Substitutions in a minibinder against a Gp5/Vgr OB-fold protein

The starting design was an 85-residue minibinder that rested its first helix and its second and third strands against a loop and the neighboring strands of its target, a bacterial Gp5/Type VI secretion system Vgr protein OB-fold domain-containing protein. All structures and binding effects described here were computed, and none was measured in an experiment.

Target sequence: MAQFFGKYAGIVDQNIDPYGKGRLLVKVPNVFGDNTVWATPCVPYAGPNVGFFAMPPKGADIWVEFEAGDPNHPIWSGCYWKNDNSAPVSVSPLADKKKVIKTDNCTLTLDDTLGNGGVIIEYGNLKIEIKQLGIEITNGLGATIKLSKNTVSINGTALEVM

Starting binder sequence: GSDNISPKLLENIKRIALNAGYYKGAKSARVRIRVIISPKTGELILRIEITFNLKNGSVETITIEVPVDPGVKSVDIDIDLEVDN

Here is the predicted structure of the unmutated complex.
């Protein structure tokens, strides 16, 4: 029986597993050509009703491995950004300071930039920021709650509590 | 039963149909579930077809094909679902 060790490049064809096991339907061109197979997840944390659940979208580039090298037991074990500039952090000298979880509509950023870093949670124009100078919640339409020094402000100076 | 999918799998399929119908703007979804012989592999597979009647009057179909559970030989399920707005 042929054995397939190491990681093989794959592409997500379908990310809906009706059995609820986190499986992906994938293409692995160098092993199966144009044929698709169902691959079992390898995730950092899993158990009965707990774990890290984030299904890559159709078309995502993934890594496929085979349990004990057996081509009948494919495992999707990671993802990568194949195309230039496709990672969710812009190329810059400060890119290594930003740790990002980004989905289609949501972003969580842990920014370790000295003096200007923080924790940022975003959904569209809605934002929660934890920064050196304070904490702010905004809806992007002028409504804000801000904690700065010893003051809680609602819509700027409209209401301030010390 | 020995010839049917589990209640959990059926509930998952209904949930998939309703969620997809909501995002597509569907009024209703028709779910057909059958065991077939794959024309590609010759193996028994579970074919789940979900046909959506969209609010704009058009029809769309999604097909999901997965390996069958051991011991499942025949399934013939046909369900009509209404999609919440």
């Amino acid at each position: 029986m042929a054995q397939f060790f190491g990681k093989y490049a794959g592409i997500v064809d379908q990310n809906i597993d009706p059995y609820g096991k986190g499986r992906l339907l994938v293409k692995v061109p160098n092993v199966f050509g144009d044929n698709t197979v169902w691959a079992t997840p390898c995730v950092p944390y899993a158990g009965p009703n707990v774990g890290f659940f984030a299904m890559p979208p159709k078309g995502a580039d993934i890594w496929v491995e085979f349990e004990a090298g057996d081509p009948n037991h494919p495992i999707w074990s990671g993802c990568y950004w194949k195309n230039d500039n496709s990672a969710p952090v812009s190329v810059s000298p400060l890119a290594d300071k930003k740790k990002v979880i980004k989905t289609d509509n949501c972003t969580l950023t842990l920014d370790d930039t000295l003096g200007n870093g923080g924790v940022i949670i975003e959904y569209g124009n809605l934002k929660i920021e934890i920064k050196q100078l304070g904490i702010e919640i905004t809806n992007g339409l002028g409504a804000t709650i801000k904690l700065s020094k010893n003051t809680v402000s609602i819509n700027g100076t409209a209401l301030e509590v010390m | 039963g020995s010839d049917n999918i589990s209640p959990k799998l059926l509930e998952n399929i209904k949930r998939i149909a309703l969620n997809a119908g909501y995002y597509k703007g569907a009024k209703s979804a028709r779910v057909r579930i059958r065991v077939i012989i794959s024309p590609k592999t010759g193996e028994l597979i579970l074919r789940i077809e979900i046909t959506f009647n969209l609010k704009n009057g058009s029809v769309e179909t999604i097909t999901i094909e997965v390996p069958v559970d051991p011991g499942v030989k025949s399934v013939d399920i046909d369900i009509d679902l209404e999609v919440d707005n």

The interface centered on Pro18 and Tyr19 in the target loop. From the binder's helix, Leu9 lay against both, Asn12 formed a hydrogen bond to the backbone of Pro18, and Ile16 touched Pro18 and the target's own Ile16. Binder Ile48, in the second strand, also met Pro18. Along the third strand, Ile64 contacted target Gln14 and Pro18, Glu65 made a backbone hydrogen bond to target Trp38, and Val66 sat among Pro18, Tyr19 and Trp38. In the binder loop that followed, Pro67 leaned on Trp38, while Asp69 rested against Tyr19 and hydrogen-bonded to it. Each new design was made from the best one so far, called the template, and compared with it.

The first design carried T63I, which left predicted binding essentially unchanged. Binder Thr63, in the third strand, only grazed target Gln14, and isoleucine did the same. Both side chains are beta-branched and suit a strand, so trading a hydroxyl group for more hydrocarbon probably mattered little this far from the target. The starting design remained the template.

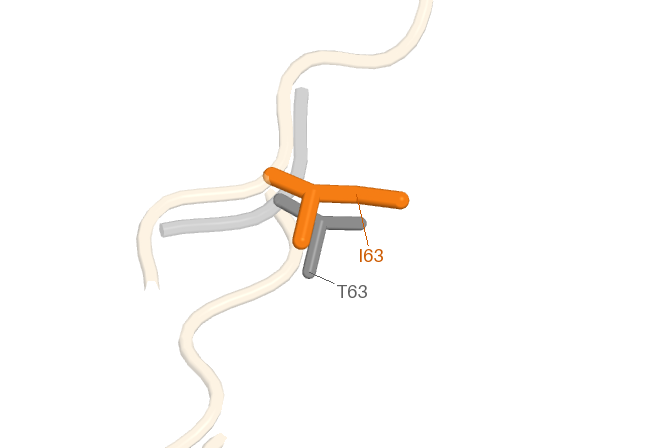
The T63I site, with the old side chain in gray and the new one in orange; target residues, blue in close-ups, are too distant to be drawn here. Dashes in these pictures mark polar contacts in a single prediction; the text follows the consensus of the predictions, so the two can differ.

The pair L46K+D69Y was predicted to bind far more weakly. Binder Leu46, in the second strand, had brushed target Tyr19, and Asp69 had both touched and hydrogen-bonded to it. The variant could not be placed reliably on the target, so its contacts are unknown. A charge at a formerly hydrophobic position or a bulky ring in the loop could each have disturbed the fit, but their effects cannot be separated. Neither was kept.

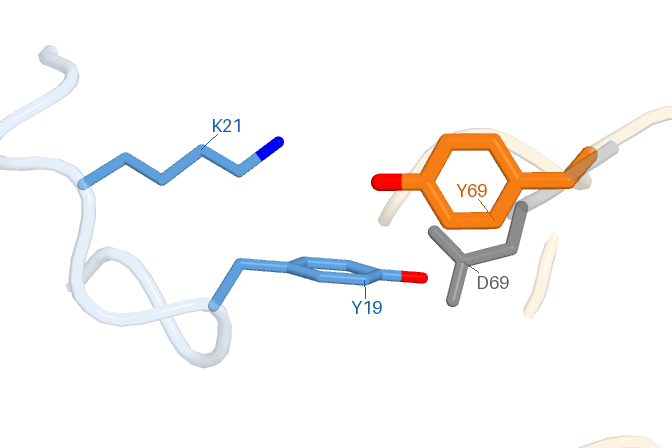
D69Y, with the variant laid onto the earlier design's pose, beside target Tyr19 and Lys21.

E65N was computed to be unfavorable. Binder Glu65 had linked the third strand to target Trp38 through a backbone hydrogen bond, and with asparagine the binder's position became uncertain. A backbone bond does not require a particular side chain, so the contact alone does not explain the loss. Asparagine is shorter, uncharged and less inclined to form strands, any of which may have mattered. The template kept Glu65.

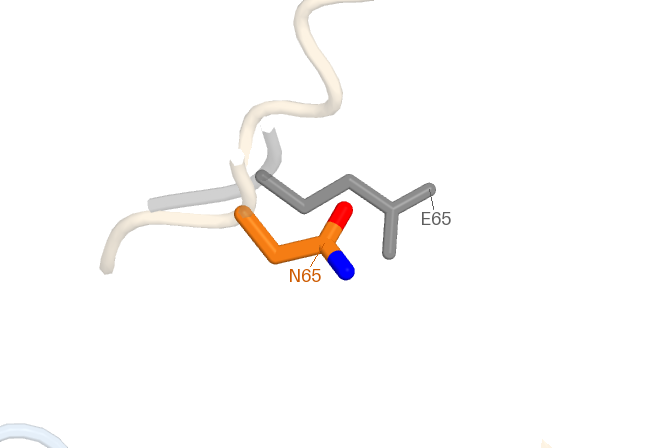
The E65N site, with no target residue near enough to be drawn.

One residue earlier in the strand, I64T was inferior by the score and was set aside. Binder Ile64 had pressed against target Gln14 and Pro18, whereas the threonine design gave no dependable model of the complex. Threonine preserves the branched shape but is smaller and polar, which suggests that this position needed more nonpolar surface to cover the proline ring.

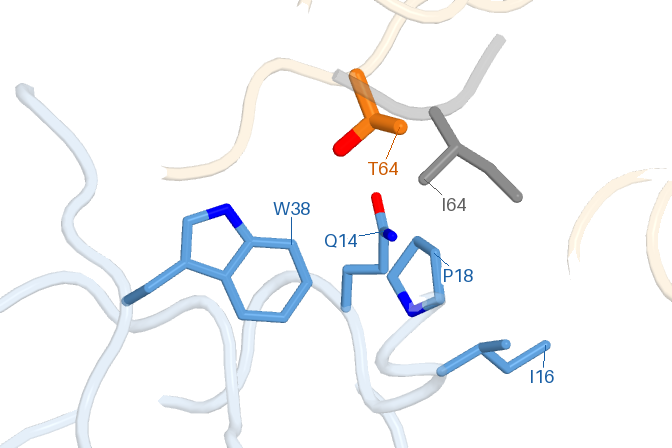
I64T among target Gln14, Ile16, Pro18 and Trp38.

The design with I62L+T63I was predicted to bind more tightly. Binder Ile62, in the third strand, had made no lasting contact with the target, but Leu62 reached target Ile16. Position 63 still only skimmed target Gln14, and binder Pro67 eased away from target Trp38. Because T63I alone had been neutral, the comparison points to Leu62, although it may have needed Ile63 beside it. Leucine branches farther from the backbone than isoleucine, which may have helped it reach the hydrophobic patch. This design became the template, with both substitutions carried forward.

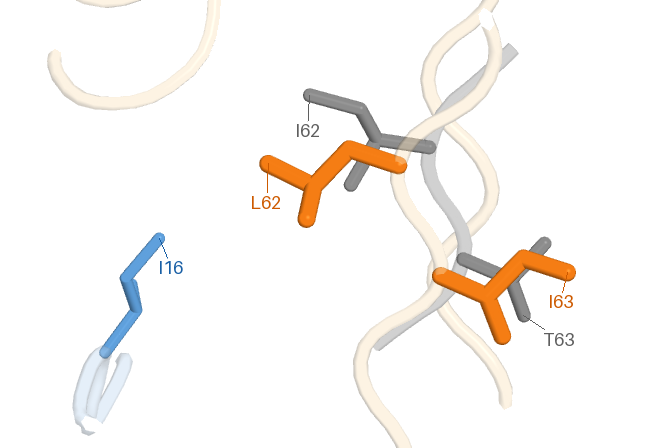
I62L+T63I, shown with target Ile16.

V66N was computed to be strongly unfavorable. Binder Val66 had nestled against target Pro18, Tyr19 and Trp38. Asparagine stayed in touch with Tyr19 and formed hydrogen bonds to target Arg23 and Trp38, but gave up the close packing with Pro18 and Trp38. An amide must shed water to enter an interface, and its new bonds probably could not repay both that cost and the lost nonpolar contact. Val66 was retained.

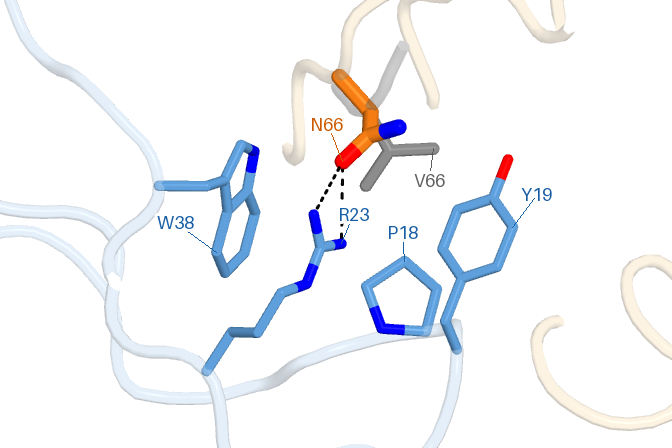
V66N among target Pro18, Tyr19, Arg23 and Trp38.

In the adjoining loop, P67E was superior by the score. In the template, binder Pro67 made only glancing contact with target Tyr19 and Trp38. Glutamate lay against Tyr19, made a backbone hydrogen bond to it, and formed salt bridges with target Lys21 and Arg23. Elsewhere, binder Lys40 came to rest on target Asn35, while Leu62 lost its contact with target Ile16. The gain plausibly came from placing a negative charge beside basic residues, and perhaps from freeing the backbone of proline's ring. The Glu67 design became the template.

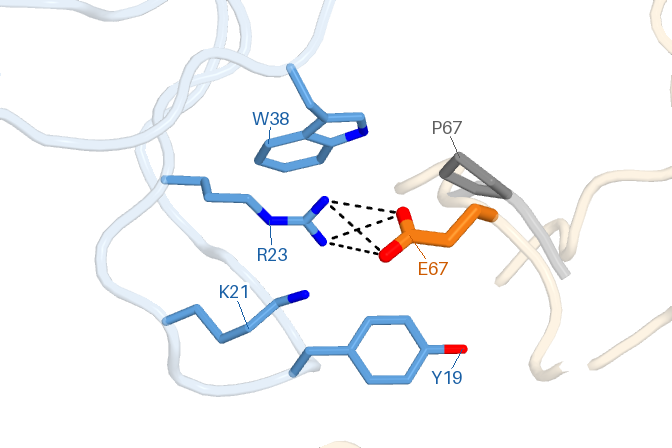
P67E beside target Tyr19, Lys21, Arg23 and Trp38.

Restoring the starting residues with I63T+E67P gave a design predicted to bind more weakly. Binder Ile63 had by now acquired a backbone hydrogen bond to target Gln14, which dwindled to a faint contact with threonine. Proline gave up the salt bridges and the hold on target Tyr19. Binder Leu62 regained target Ile16, and Lys40 left target Asn35. The result agreed with the effect of P67E alone, though a contribution from position 63 cannot be excluded. The template was unchanged.

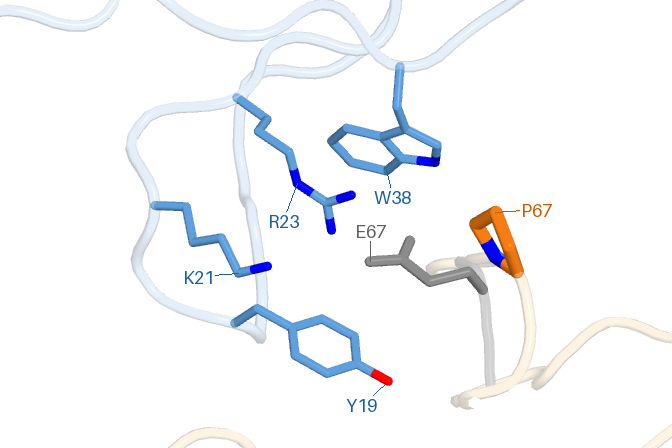
E67P beside target Tyr19, Lys21, Arg23 and Trp38.

I64W was computed to be unfavorable. In this template, binder Ile64 touched target Gln14, Ile16, Pro18 and Trp38. Tryptophan kept all of these contacts and added hydrogen bonds to Gln14 and to the backbone of target Ile16, so the contacts do not account for the result. The large indole ring may have been awkward to accommodate. Together with I64T, this suggested a preference for a medium-sized nonpolar side chain, and Ile64 stayed.

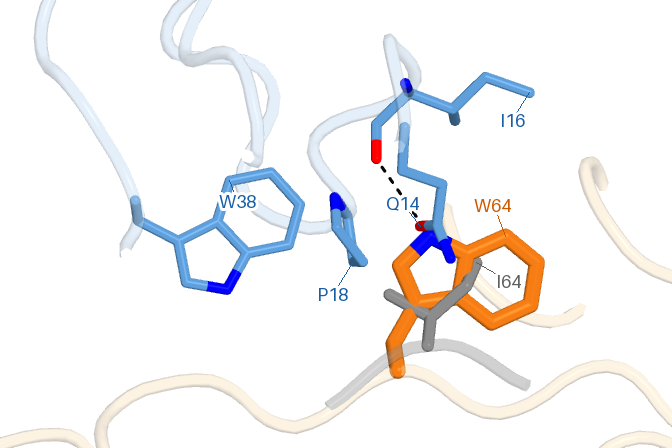
I64W among target Gln14, Ile16, Pro18 and Trp38.

With V83L, the design scored about level with the template. Neither valine nor leucine at this position in the binder's fourth strand made a persistent contact with the target. A conservative exchange away from the interface would be expected to do little, and it was not carried forward.

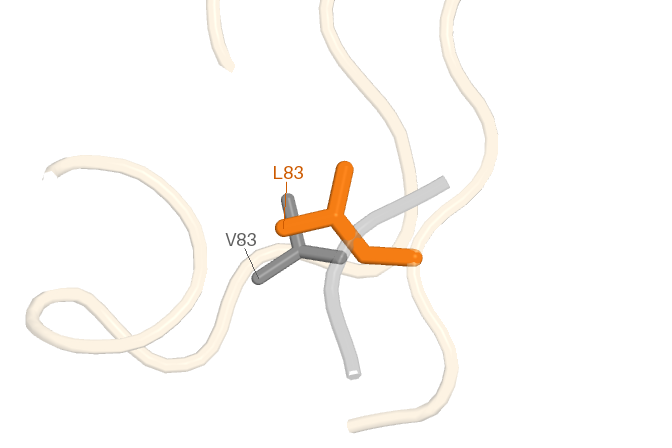
The V83L site, with no target residue near enough to be drawn.

D69L made no appreciable difference to predicted binding. Leucine in the binder loop still lay against target Tyr19 but lacked the hydrogen bond made by aspartate, and binder Lys40 slipped away from target Asn35. Either that hydrogen bond contributed little, or nonpolar contact with the tyrosine ring made up for it. The template kept Asp69.

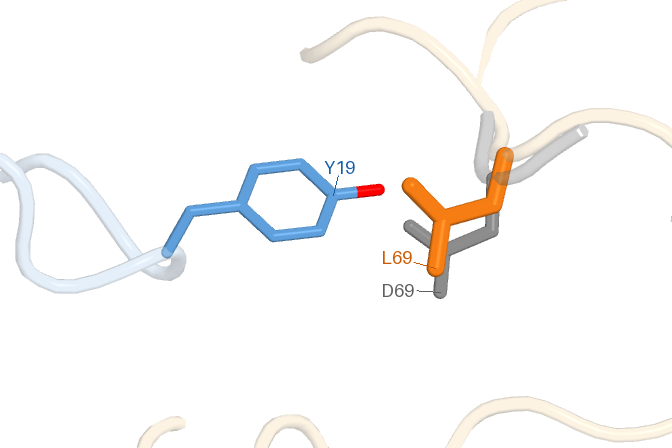
D69L beside target Tyr19.

The charge reversal E65K was inferior by the score. The backbone hydrogen bond from binder position 65 to target Trp38 gave way to one with target Gln14. Binder Lys40 gained a salt bridge with target Asp34, and Leu62 again touched target Ile16, but these additions evidently did not compensate. The change of partner suggests that the third strand had shifted on the target. The substitution was dropped.

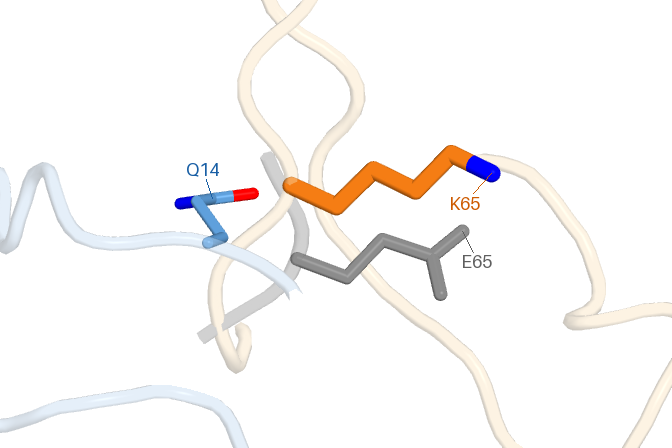
E65K beside target Gln14.

A design with E65F was predicted to bind more weakly as well. Binder Phe65 likewise made its backbone hydrogen bond to target Gln14 in place of Trp38. Binder Val66 lost its packing with Trp38, Glu67 its backbone bond to target Tyr19, and Asp69 its packing with that tyrosine. Farther away, binder Thr41 met target Asn35, and Lys40 paired with target Asp34 while approaching the like charge of target Lys27. Such widespread changes suggest that the binder had resettled at the expense of its central contacts, and Glu65 was kept.

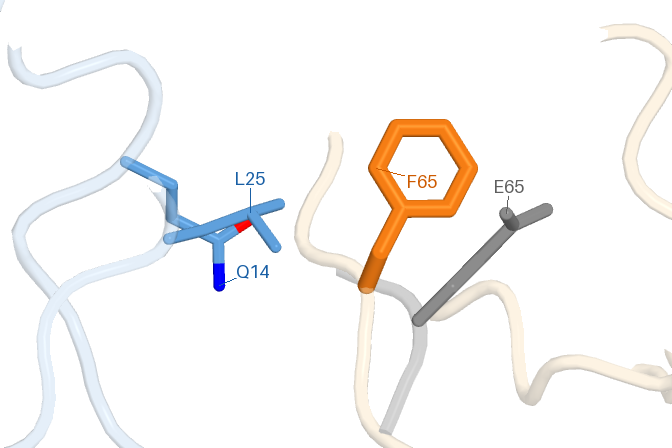
E65F with target Gln14 and Leu25.

E65W was computed to be very unfavorable. Binder Trp65 reached target Leu25, and its backbone bond again went to Gln14. Binder Glu67 now touched and hydrogen-bonded to target Trp38, but Val66 lost that residue, Ile48 lost target Pro18, and Lys40 lost target Asn35. The template stood. Polar, basic and aromatic replacements had all fared worse than glutamate, and every one that could be modelled reliably had lost the backbone bond to Trp38. Glutamate may therefore help to seat the strand, although the contacts do not show how its side chain does so.

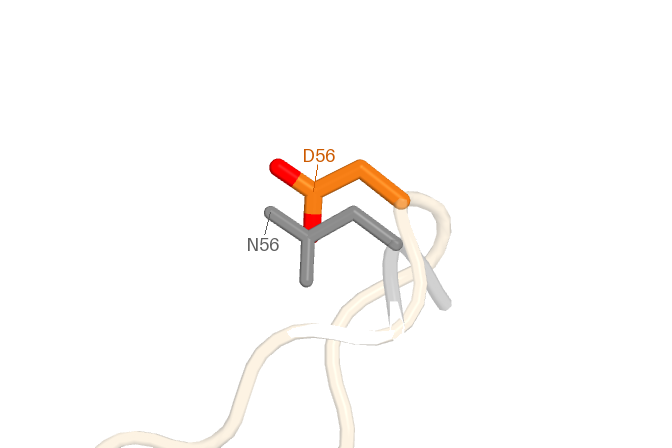
The N56D site, with no target residue near enough to be drawn.



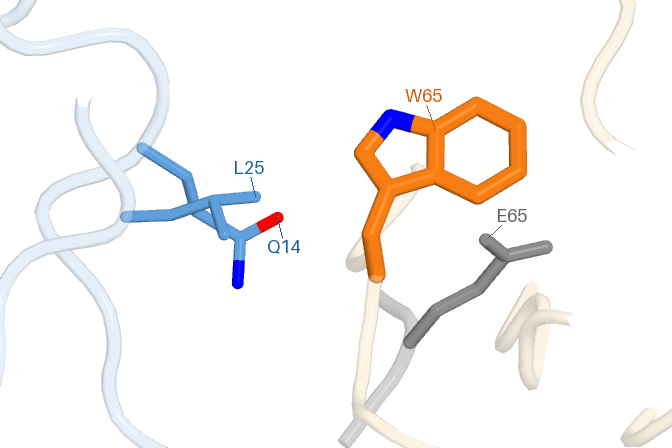
E65W with target Gln14 and Leu25.

The design with D69E was predicted to bind more tightly. Binder Glu69 still rested against target Tyr19, but the hydrogen bond made by aspartate was replaced by a backbone hydrogen bond to the same residue. Glutamate keeps the charge and adds a methylene group, which may have let the loop settle more comfortably against the tyrosine. Since leucine had also touched Tyr19 without any gain, contact alone was probably not the reason. This design became the template.

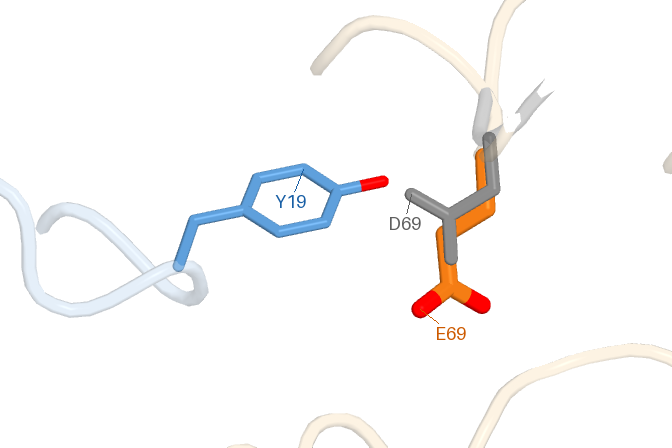
D69E beside target Tyr19.

E67W was far inferior by the score. In the template, binder Glu67 lay against target Tyr19, made a backbone hydrogen bond to it and formed a salt bridge with target Arg23. With tryptophan, no trustworthy arrangement of the complex emerged. The indole cannot form that salt bridge and may also have crowded the loop, a reading consistent with the earlier advantage of glutamate over proline. Glu67 was retained.

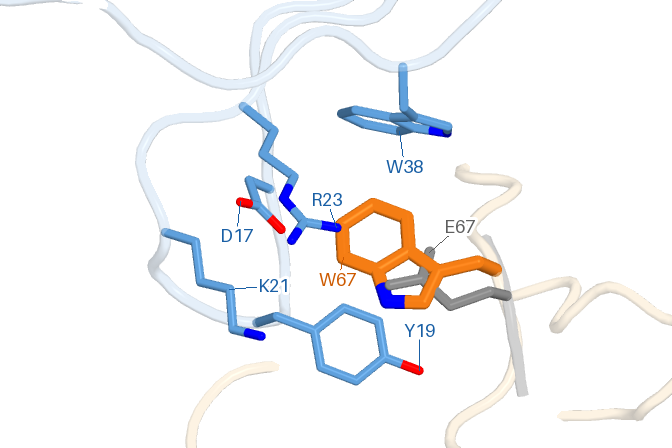
E67W among target Asp17, Tyr19, Lys21, Arg23 and Trp38.

The best design overall carried I62L+T63I+P67E+D69E. It was predicted to bind far more tightly than the starting design, and its interface was modelled with confidence. It kept binder Asn56, in a loop: N56D, tried between E65F and E65W, had scored about level with its template, with neither residue making lasting contact with the target.

Final binder sequence: GSDNISPKLLENIKRIALNAGYYKGAKSARVRIRVIISPKTGELILRIEITFNLKNGSVETLIIEVEVEPGVKSVDIDIDLEVDN

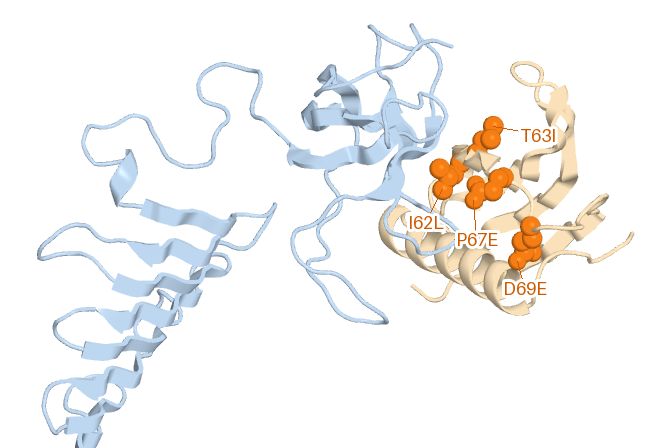
The whole final complex, with the target in pale blue, the binder in pale orange and the side chains that differ from the start as orange spheres.

The predictions favor a binder that covers target Ile16, Pro18, Tyr19 and Trp38 with moderately sized aliphatic side chains, supplied here by binder Leu9, Ile16, Ile48, Ile64 and Val66. Hydrogen bonds accompany this patch, from binder Asn12 to the backbone of Pro18 and through the backbone at Ile63 and Glu65 to target Gln14 and Trp38. Leu62 was favored alongside Ile63, although its own contact did not persist. In the binder loop, glutamate is preferred at both 67 and 69, where it engages Tyr19 and, from position 67, pairs with target Arg23.

The predictions disfavor small polar residues at binder positions 64 and 66, tryptophan at 64 or 67, a return to proline at 67, and every replacement tried for Glu65. Conservative changes away from the interface did little, and added hydrogen bonds or peripheral salt bridges brought no net benefit when the packing around Pro18, Tyr19 and Trp38 was disturbed.